The target is a twin-arginine translocation signal domain-containing protein from Actinomycetes.

Target sequence: MDRRDVLRLSAAAGAASALTLQGVSFAHAEERAGRGVGGEESRTVRGRLPNGAPDFVHLPVEVPRGVRELAVSYSYDRPAVPSGTPGNALDIGIFDERGTAAGGRGFRGWSGGFRTEFAISAERATPGYLPGPVRPGAWHVVLGPYTVAPQGMEYEVTVTLRYGKQGPSPAPAYPPERA

Starting minibinder sequence: SEEERRREALEELIEALEDLAYEYGDNDNILSRIDFLKFKAEKGPGTVEEFYEEWEEMMEFIEELEEQ

In silico complex, binder last:
Amino acid sequence: MDRRDVLRLSAAAGAASALTLQGVSFAHAEERAGRGVGGEESRTVRGRLPNGAPDFVHLPVEVPRGVRELAVSYSYDRPAVPSGTPGNALDIGIFDERGTAAGGRGFRGWSGGFRTEFAISAERATPGYLPGPVRPGAWHVVLGPYTVAPQGMEYEVTVTLRYGKQGPSPAPAYPPERA
Amino acid sequence: SEEERRREALEELIEALEDLAYEYGDNDNILSRIDFLKFKAEKGPGTVEEFYEEWEEMMEFIEELEEQ
Repeated sequence: MDRRDVLRLSAAAGAASALTLQGVSFAHAEERAGRGVGGEESRTVRGRLPNGAPDFVHLPVEVPRGVRELAVSYSYDRPAVPSGTPGNALDIGIFDERGTAAGGRGFRGWSGGFRTEFAISAERATPGYLPGPVRPGAWHVVLGPYTVAPQGMEYEVTVTLRYGKQGPSPAPAYPPERA
Repeated sequence: SEEERRREALEELIEALEDLAYEYGDNDNILSRIDFLKFKAEKGPGTVEEFYEEWEEMMEFIEELEEQ
């Protein structure tokens, strides 16, 4: 299996695997009383990556209408490894409703394991992430396993949606569609 | 060989990305995009053509941010 097929299978496997079944869904958020009032909702997804795992893991996040801010936090275990053996290192990023193409307009940011949380709203975002509208649609949290220990890696990702009115975005931090 | 040519092209791309990271070291959003593409180039498959296309998209992104 070449690396390209692994990337596609990782995305499809994420959709069909326990990661996809444990993906973050807020489908019922539109039925909540007080929509547009400052409520919030959190969901946590847990998973495991074996030693030798493929590049990216895409965790779909269904974002409903009315979200003012999207926040993500994550953690992963770091079991002891023999001297000279790489331990677990997991990077994270996010693509918005415009898609997951690596060079595409949906890229909202990427960070290494030293940053364990980030947030995006129209007015501001964590450094390394683009402020701009949190529009409804399929967003994807993307995990990049940089190294995976021989024991594998257990990870946990929490997505929090904060409802309310969106403020103005700094122009042009959110790149427009190409002309 | 074709595999050797691909490896050389990706090494050149990674060096170019590192040069850009040095040039844009005070811009977190540009650095974030560079770091992601470096990660992808180091770990991911893909054709050299795909990586050049992604480079072009990144350069457009940088240009758009600089126009702010």

All structures and binding effects described here are computed, not observed in experiments.

Would N29V/F39M/K40Y leave the binder binding the target any differently from the starting design? Yes, it is predicted to bind more strongly, and it becomes the working design. In the binder's second helix, V29 trades a hydrogen bond to the backbone of target Y129 for nonpolar contact with that residue. M39 stays against target F56, G144 and Y146, exchanging D91 and W110 for P145. Y40 lays a ring where lysine met target F56 and A102. Better nonpolar packing may explain the gain, though no substitution can be credited alone.

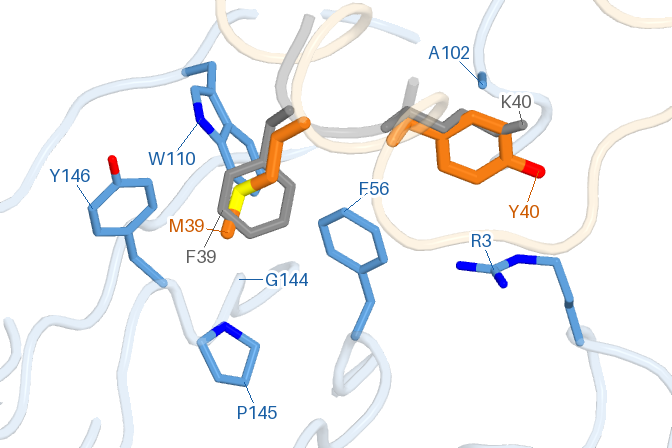
F39M and K40Y near target F56, A102, P145 and Y146, with old side chains gray, new ones orange and target residues blue. Here and below, any dashes link polar atoms that lie close in one sampled model; the text counts only contacts that most of the models share.

Is it correct to say that F36D outperforms the working design in binding the target? No, it is predicted to underperform badly, with no reliable binding pose. Binder F36, in the second helix, sits among target F56, F95, A102, F107 and W110. Aspartate probably leaves this largely aromatic pocket underfilled and brings a charge that is costly to bury.

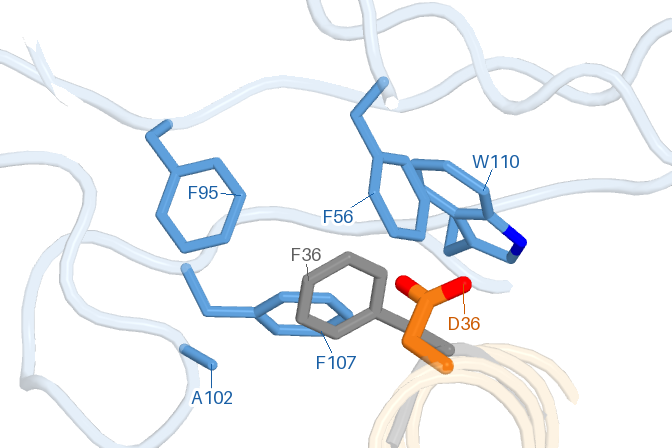
F36D, overlaid on the earlier pose, with target F56, F95, F107 and W110.

Is D28L/E64I/L65Q an upgrade? No, it is a predicted downgrade. L28 keeps contact with target P127 but loses G128. In the binder's third helix, I64 touches target P175 but gives up glutamate's salt bridges to R105 and R178, while Q65 leaves P172 and only grazes L130 and A173. The lost charge pairing is a plausible cause, but the substitutions are not separated.

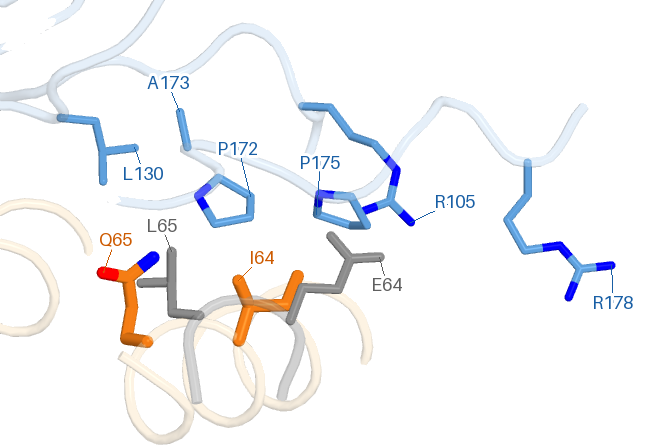
E64I and L65Q with target R105, P172, P175 and R178.

Would R33E/Y40Q/Q68K change how the binder holds the target? Yes, predicted binding is far weaker, and the model cannot place the binder with confidence. Binder R33 donates hydrogen bonds to the backbone of target A102 and G104, which glutamate cannot do. The candidate also removes the Y40 ring from target F56 and alters the terminal Q68, which bonds to the backbone of target A173. Any of these could contribute.

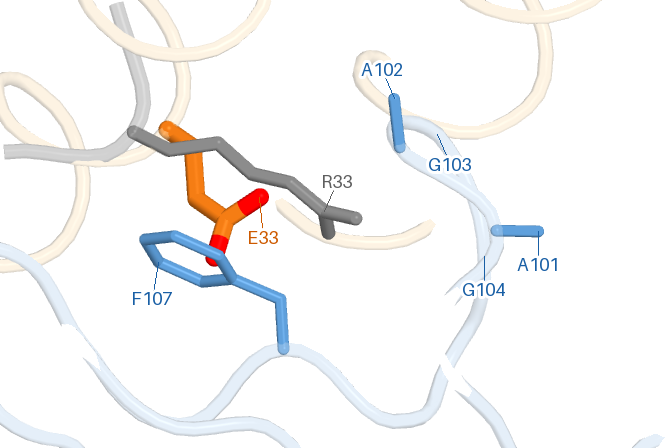
R33E, overlaid on the earlier pose, with target A102, G103, G104 and F107.

Does F36E/L37N/F61M outperform the working design? No, it falls far short in the prediction and has no dependable pose. Binder L37 normally rests on target A102, and F61 lightly brushes target L130 and P175. A carboxylate in place of the F36 ring could account for the loss, as F36D suggests, so little is learned about the other substitutions.

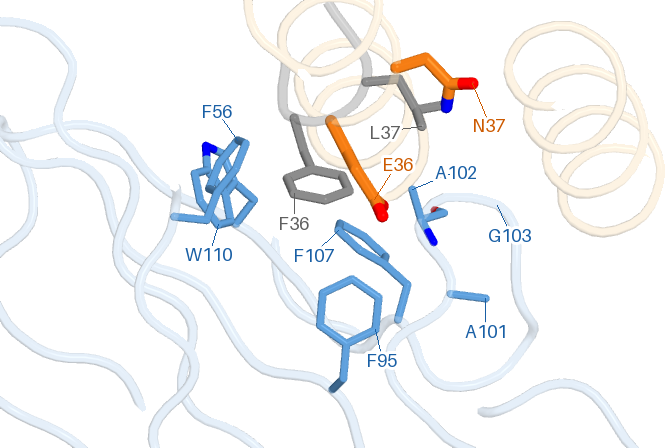
F36E and L37N, overlaid on the earlier pose, with target F56, A102, F107 and W110.

Is D28Q/Y40F/F61Y an upgrade? No, the prediction is a downgrade. Q28 loses target P127, F40 keeps tyrosine's contacts with target F56 and A102, and Y61 settles against target P175. The binder shifts, gaining backbone hydrogen bonds to target W110 and A102 but losing the one to A173. These mixed changes point to no single cause.

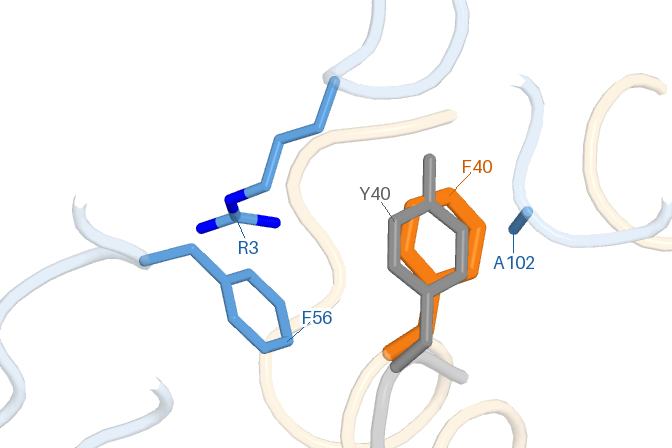
Y40F with target R3, F56 and A102.

Would K43F make any difference to binding? Yes, it is predicted to weaken binding greatly, leaving no trustworthy pose. Binder K43, late in the second helix, lies against target F56 and donates a hydrogen bond to the backbone of P145. Phenylalanine cannot make that bond, and its rigid ring may fit poorly where a slender chain lay.

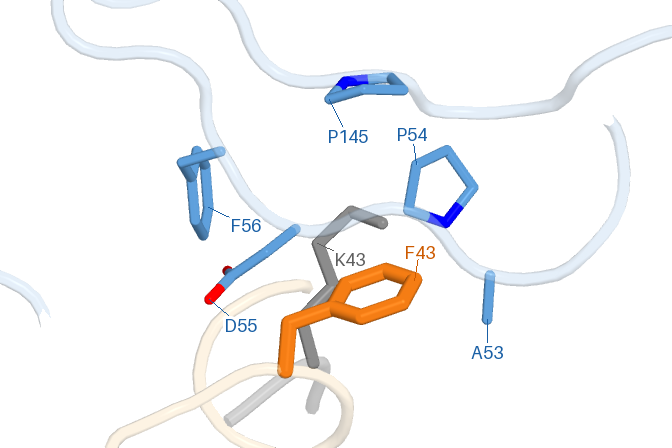
K43F, overlaid on the earlier pose, with target P54, F56 and P145.

Is it correct that F36K outperforms the working design? No, it is computed to do far worse, without a convincing pose. Lysine has a long hydrocarbon stem, but no flat ring to set against target F56, F107 and W110. Since both signs of charge fare badly here, the pocket seems to need nonpolar bulk.

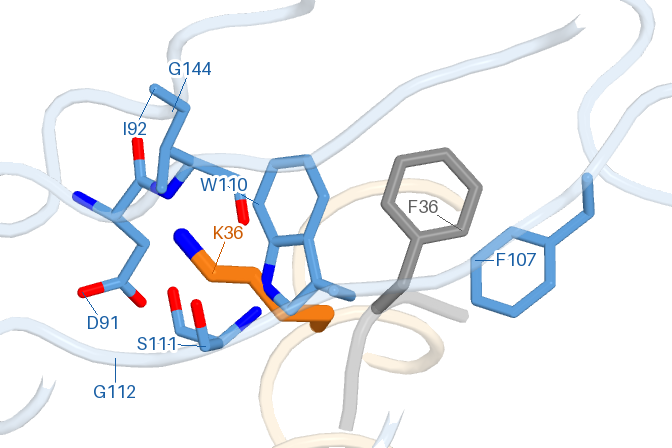
F36K, overlaid on the earlier pose, with target D91, F107 and W110.

Is R33K/F36K/K43R an upgrade? No, it is a large predicted downgrade, and the binder's placement is uncertain. Positions 33 and 43 stay positive, though their reach toward the target backbone and their hydrogen-bonding geometry change. F36K already causes such a loss alone, so this candidate cannot show whether the milder swaps are tolerated.

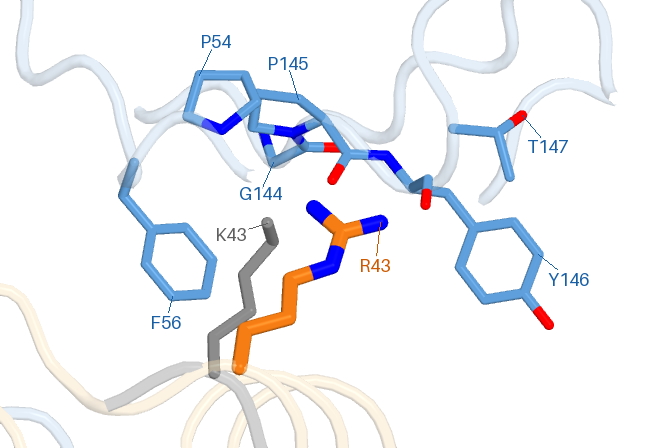
K43R, overlaid on the earlier pose, with target P54, F56, P145 and Y146.

Would L65V bind any differently from the working design? Yes, more weakly, according to the prediction. Binder L65, near the end of the third helix, rests against target P172, which the shorter valine hardly reaches. The binder also shifts, and its M39 loses target P145. Leucine's length probably helps seat this end, and valine is also less suited to helices.

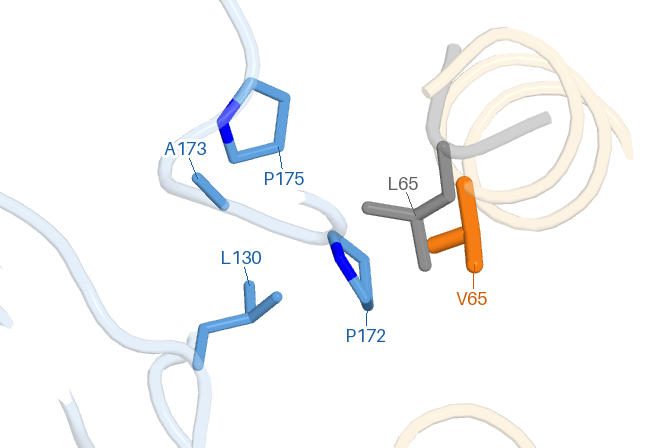
L65V with target L130, P172, A173 and P175.

Does M39L outperform the working design? No, it is predicted to underperform. Leucine keeps target F56 and Y146 and picks up W110, but loses G144 and P145 as the binder shifts. Methionine's longer, unbranched chain may reach along this target strand more easily.

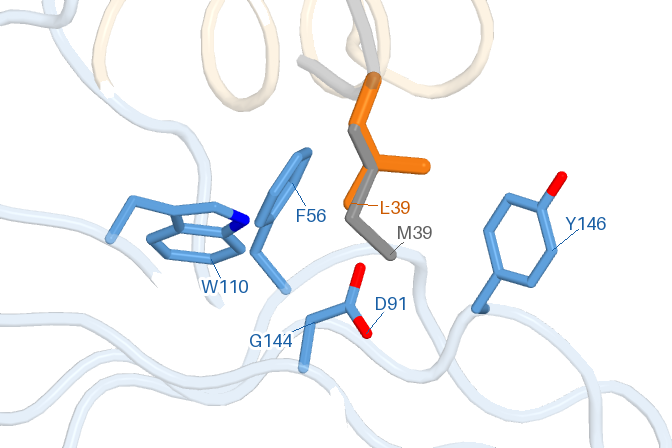
M39L with target F56, W110, G144 and Y146, the old binder overlaid on the new pose.

Is E57Q an upgrade? Yes, it is a predicted upgrade and joins the working design. Both side chains lie against target G103 from the binder's third helix, and binder M39 loses target P145, so the contacts do not explain the gain. Glutamate's initial salt bridge to target R178 is already absent by this stage, and a neutral amide may be easier to bury beside the loop.

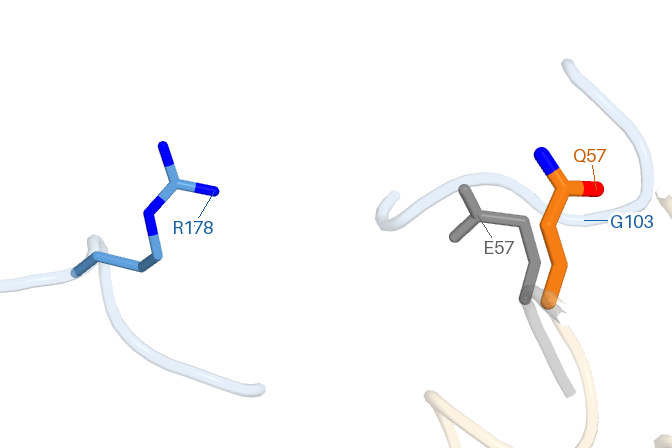
E57Q with target G103 and R178.

Would E54L change binding relative to this working design? Yes, it is predicted to strengthen binding, and it is carried forward. Glutamate at this third-helix position has no lasting target contact, whereas leucine meets target A102 in a shifted pose. Covering alanine's methyl group with a nonpolar side chain plausibly supplies the gain.

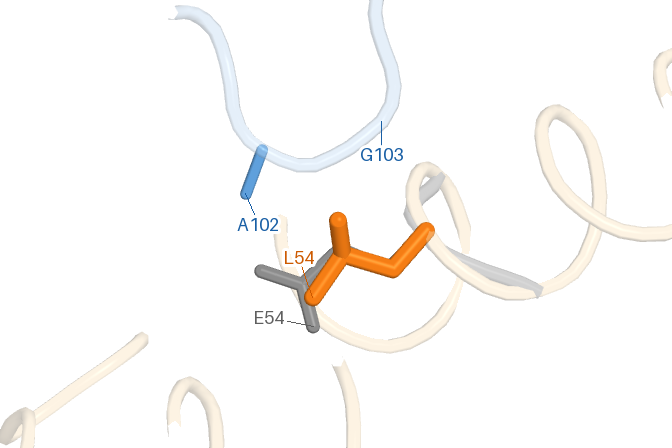
E54L with target A102 and G103, the old binder overlaid on the new pose.

Is it correct to say that L54G outperforms the working design? No, its predicted binding is far poorer. Glycine only skims target A102 and G103. Binder R33 trades its hydrogen bond to target A102 for others, and V29 loses target G128 and Y129. Beyond removing leucine's packing, glycine may loosen the helix, which could explain so large a drop.

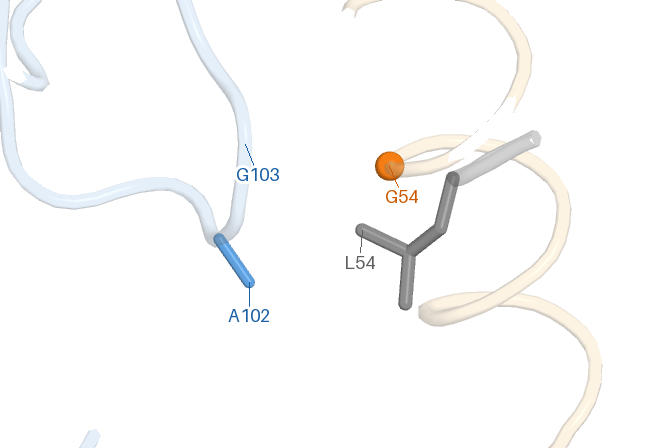
L54G with target A102 and G103.

Is E2H/R5Y/L20W an upgrade? No, it is a steep predicted downgrade. These positions lie in the binder's first helix and make no steady target contact before or after, so contacts offer no explanation. The pose does shift, perhaps because the bulkier residues disturb how the binder's helices fit together.

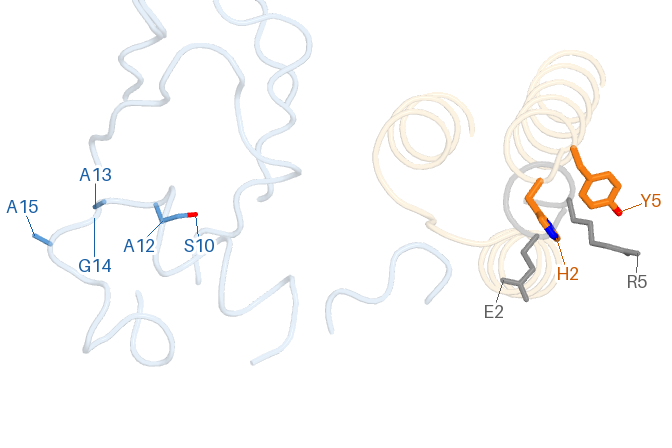
E2H and R5Y with target S10, A12, A13, G14 and A15.

Would V29Y/F36L/M39I bind any differently? Yes, it is predicted to bind much more weakly. Y29 adds contacts with target F107, R108 and G109, including a backbone hydrogen bond. However, L36 loses target F95 and A102, I39 loses target D91, G144 and Y146, and the shifted binder's R33 no longer bonds to target A102. The losses at the center probably outweigh the gains at the edge, though individual effects are unresolved.

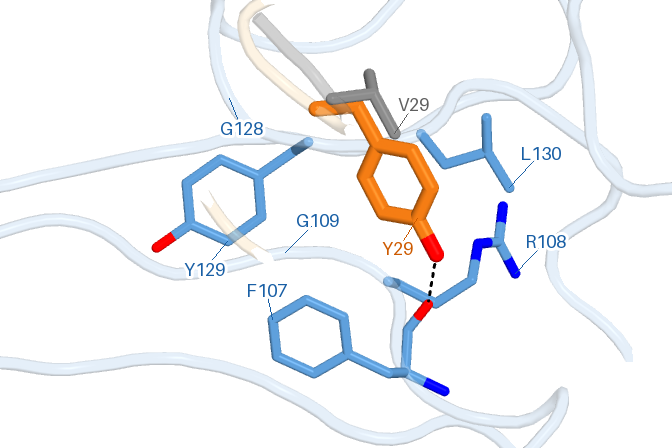
V29Y with target F107, R108, G109, Y129 and L130.

Does E2P outperform the working design? No, predicted performance is on par, and the substitution is not kept. Neither residue holds a steady target contact, although the pose moves. Proline is often tolerated at the very start of a helix, which may be why it costs nothing apparent.

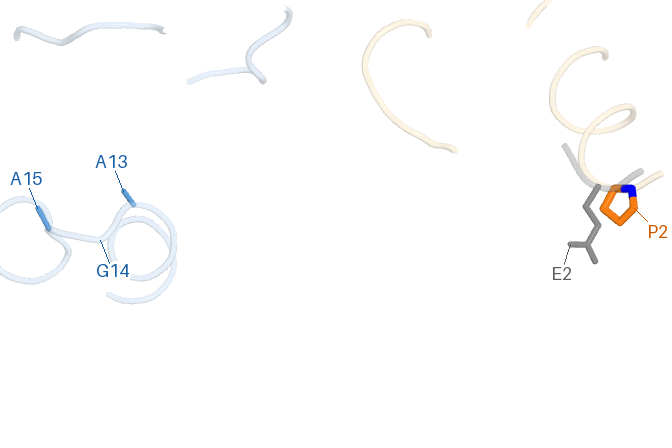
E2P with target A13, G14 and A15.

The best design overall carries N29V/F39M/K40Y/E54L/E57Q. It is predicted to bind far better than the starting design, with a confidently modelled interface.

Its sequence: SEEERRREALEELIEALEDLAYEYGDNDVILSRIDFLKMYAEKGPGTVEEFYELWEQMMEFIEELEEQ

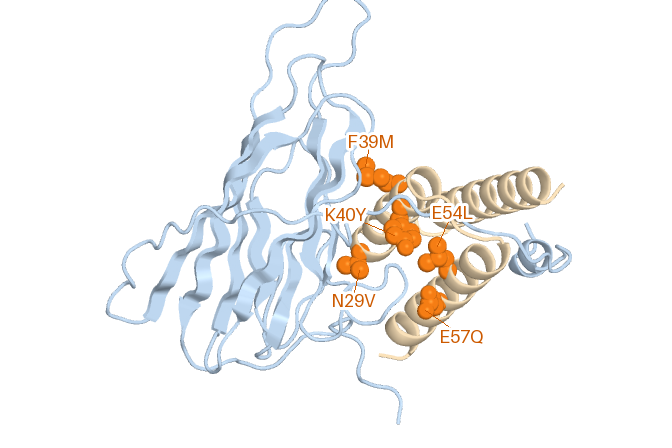
The final complex, with the target pale blue, the binder pale orange and side chains that differ from the start as orange spheres.

The predictions favor a binder built around F36, whose ring fills the pocket of target F56, F95, A102, F107 and W110. Around it, they favor methionine over leucine at 39 to reach target G144, and leucine at 54 to cover target A102. V29 against target Y129 and L130 and Y40 against target F56 fit this nonpolar pattern, although their support comes only from combined substitutions.

At the rim, the predictions favor K43 as a hydrogen-bond donor to the target backbone, neutral Q57 beside target G103, and L65 reaching target P172. R33, bonded to the target's A102–G104 loop, and E64, paired with target R105 and R178, also look worth keeping, though neither is tested alone. The things to avoid are charge at 36, phenylalanine at 43, glycine at 54, a shorter side chain at 65, and the assumption that bulky substitutions away from the interface are harmless.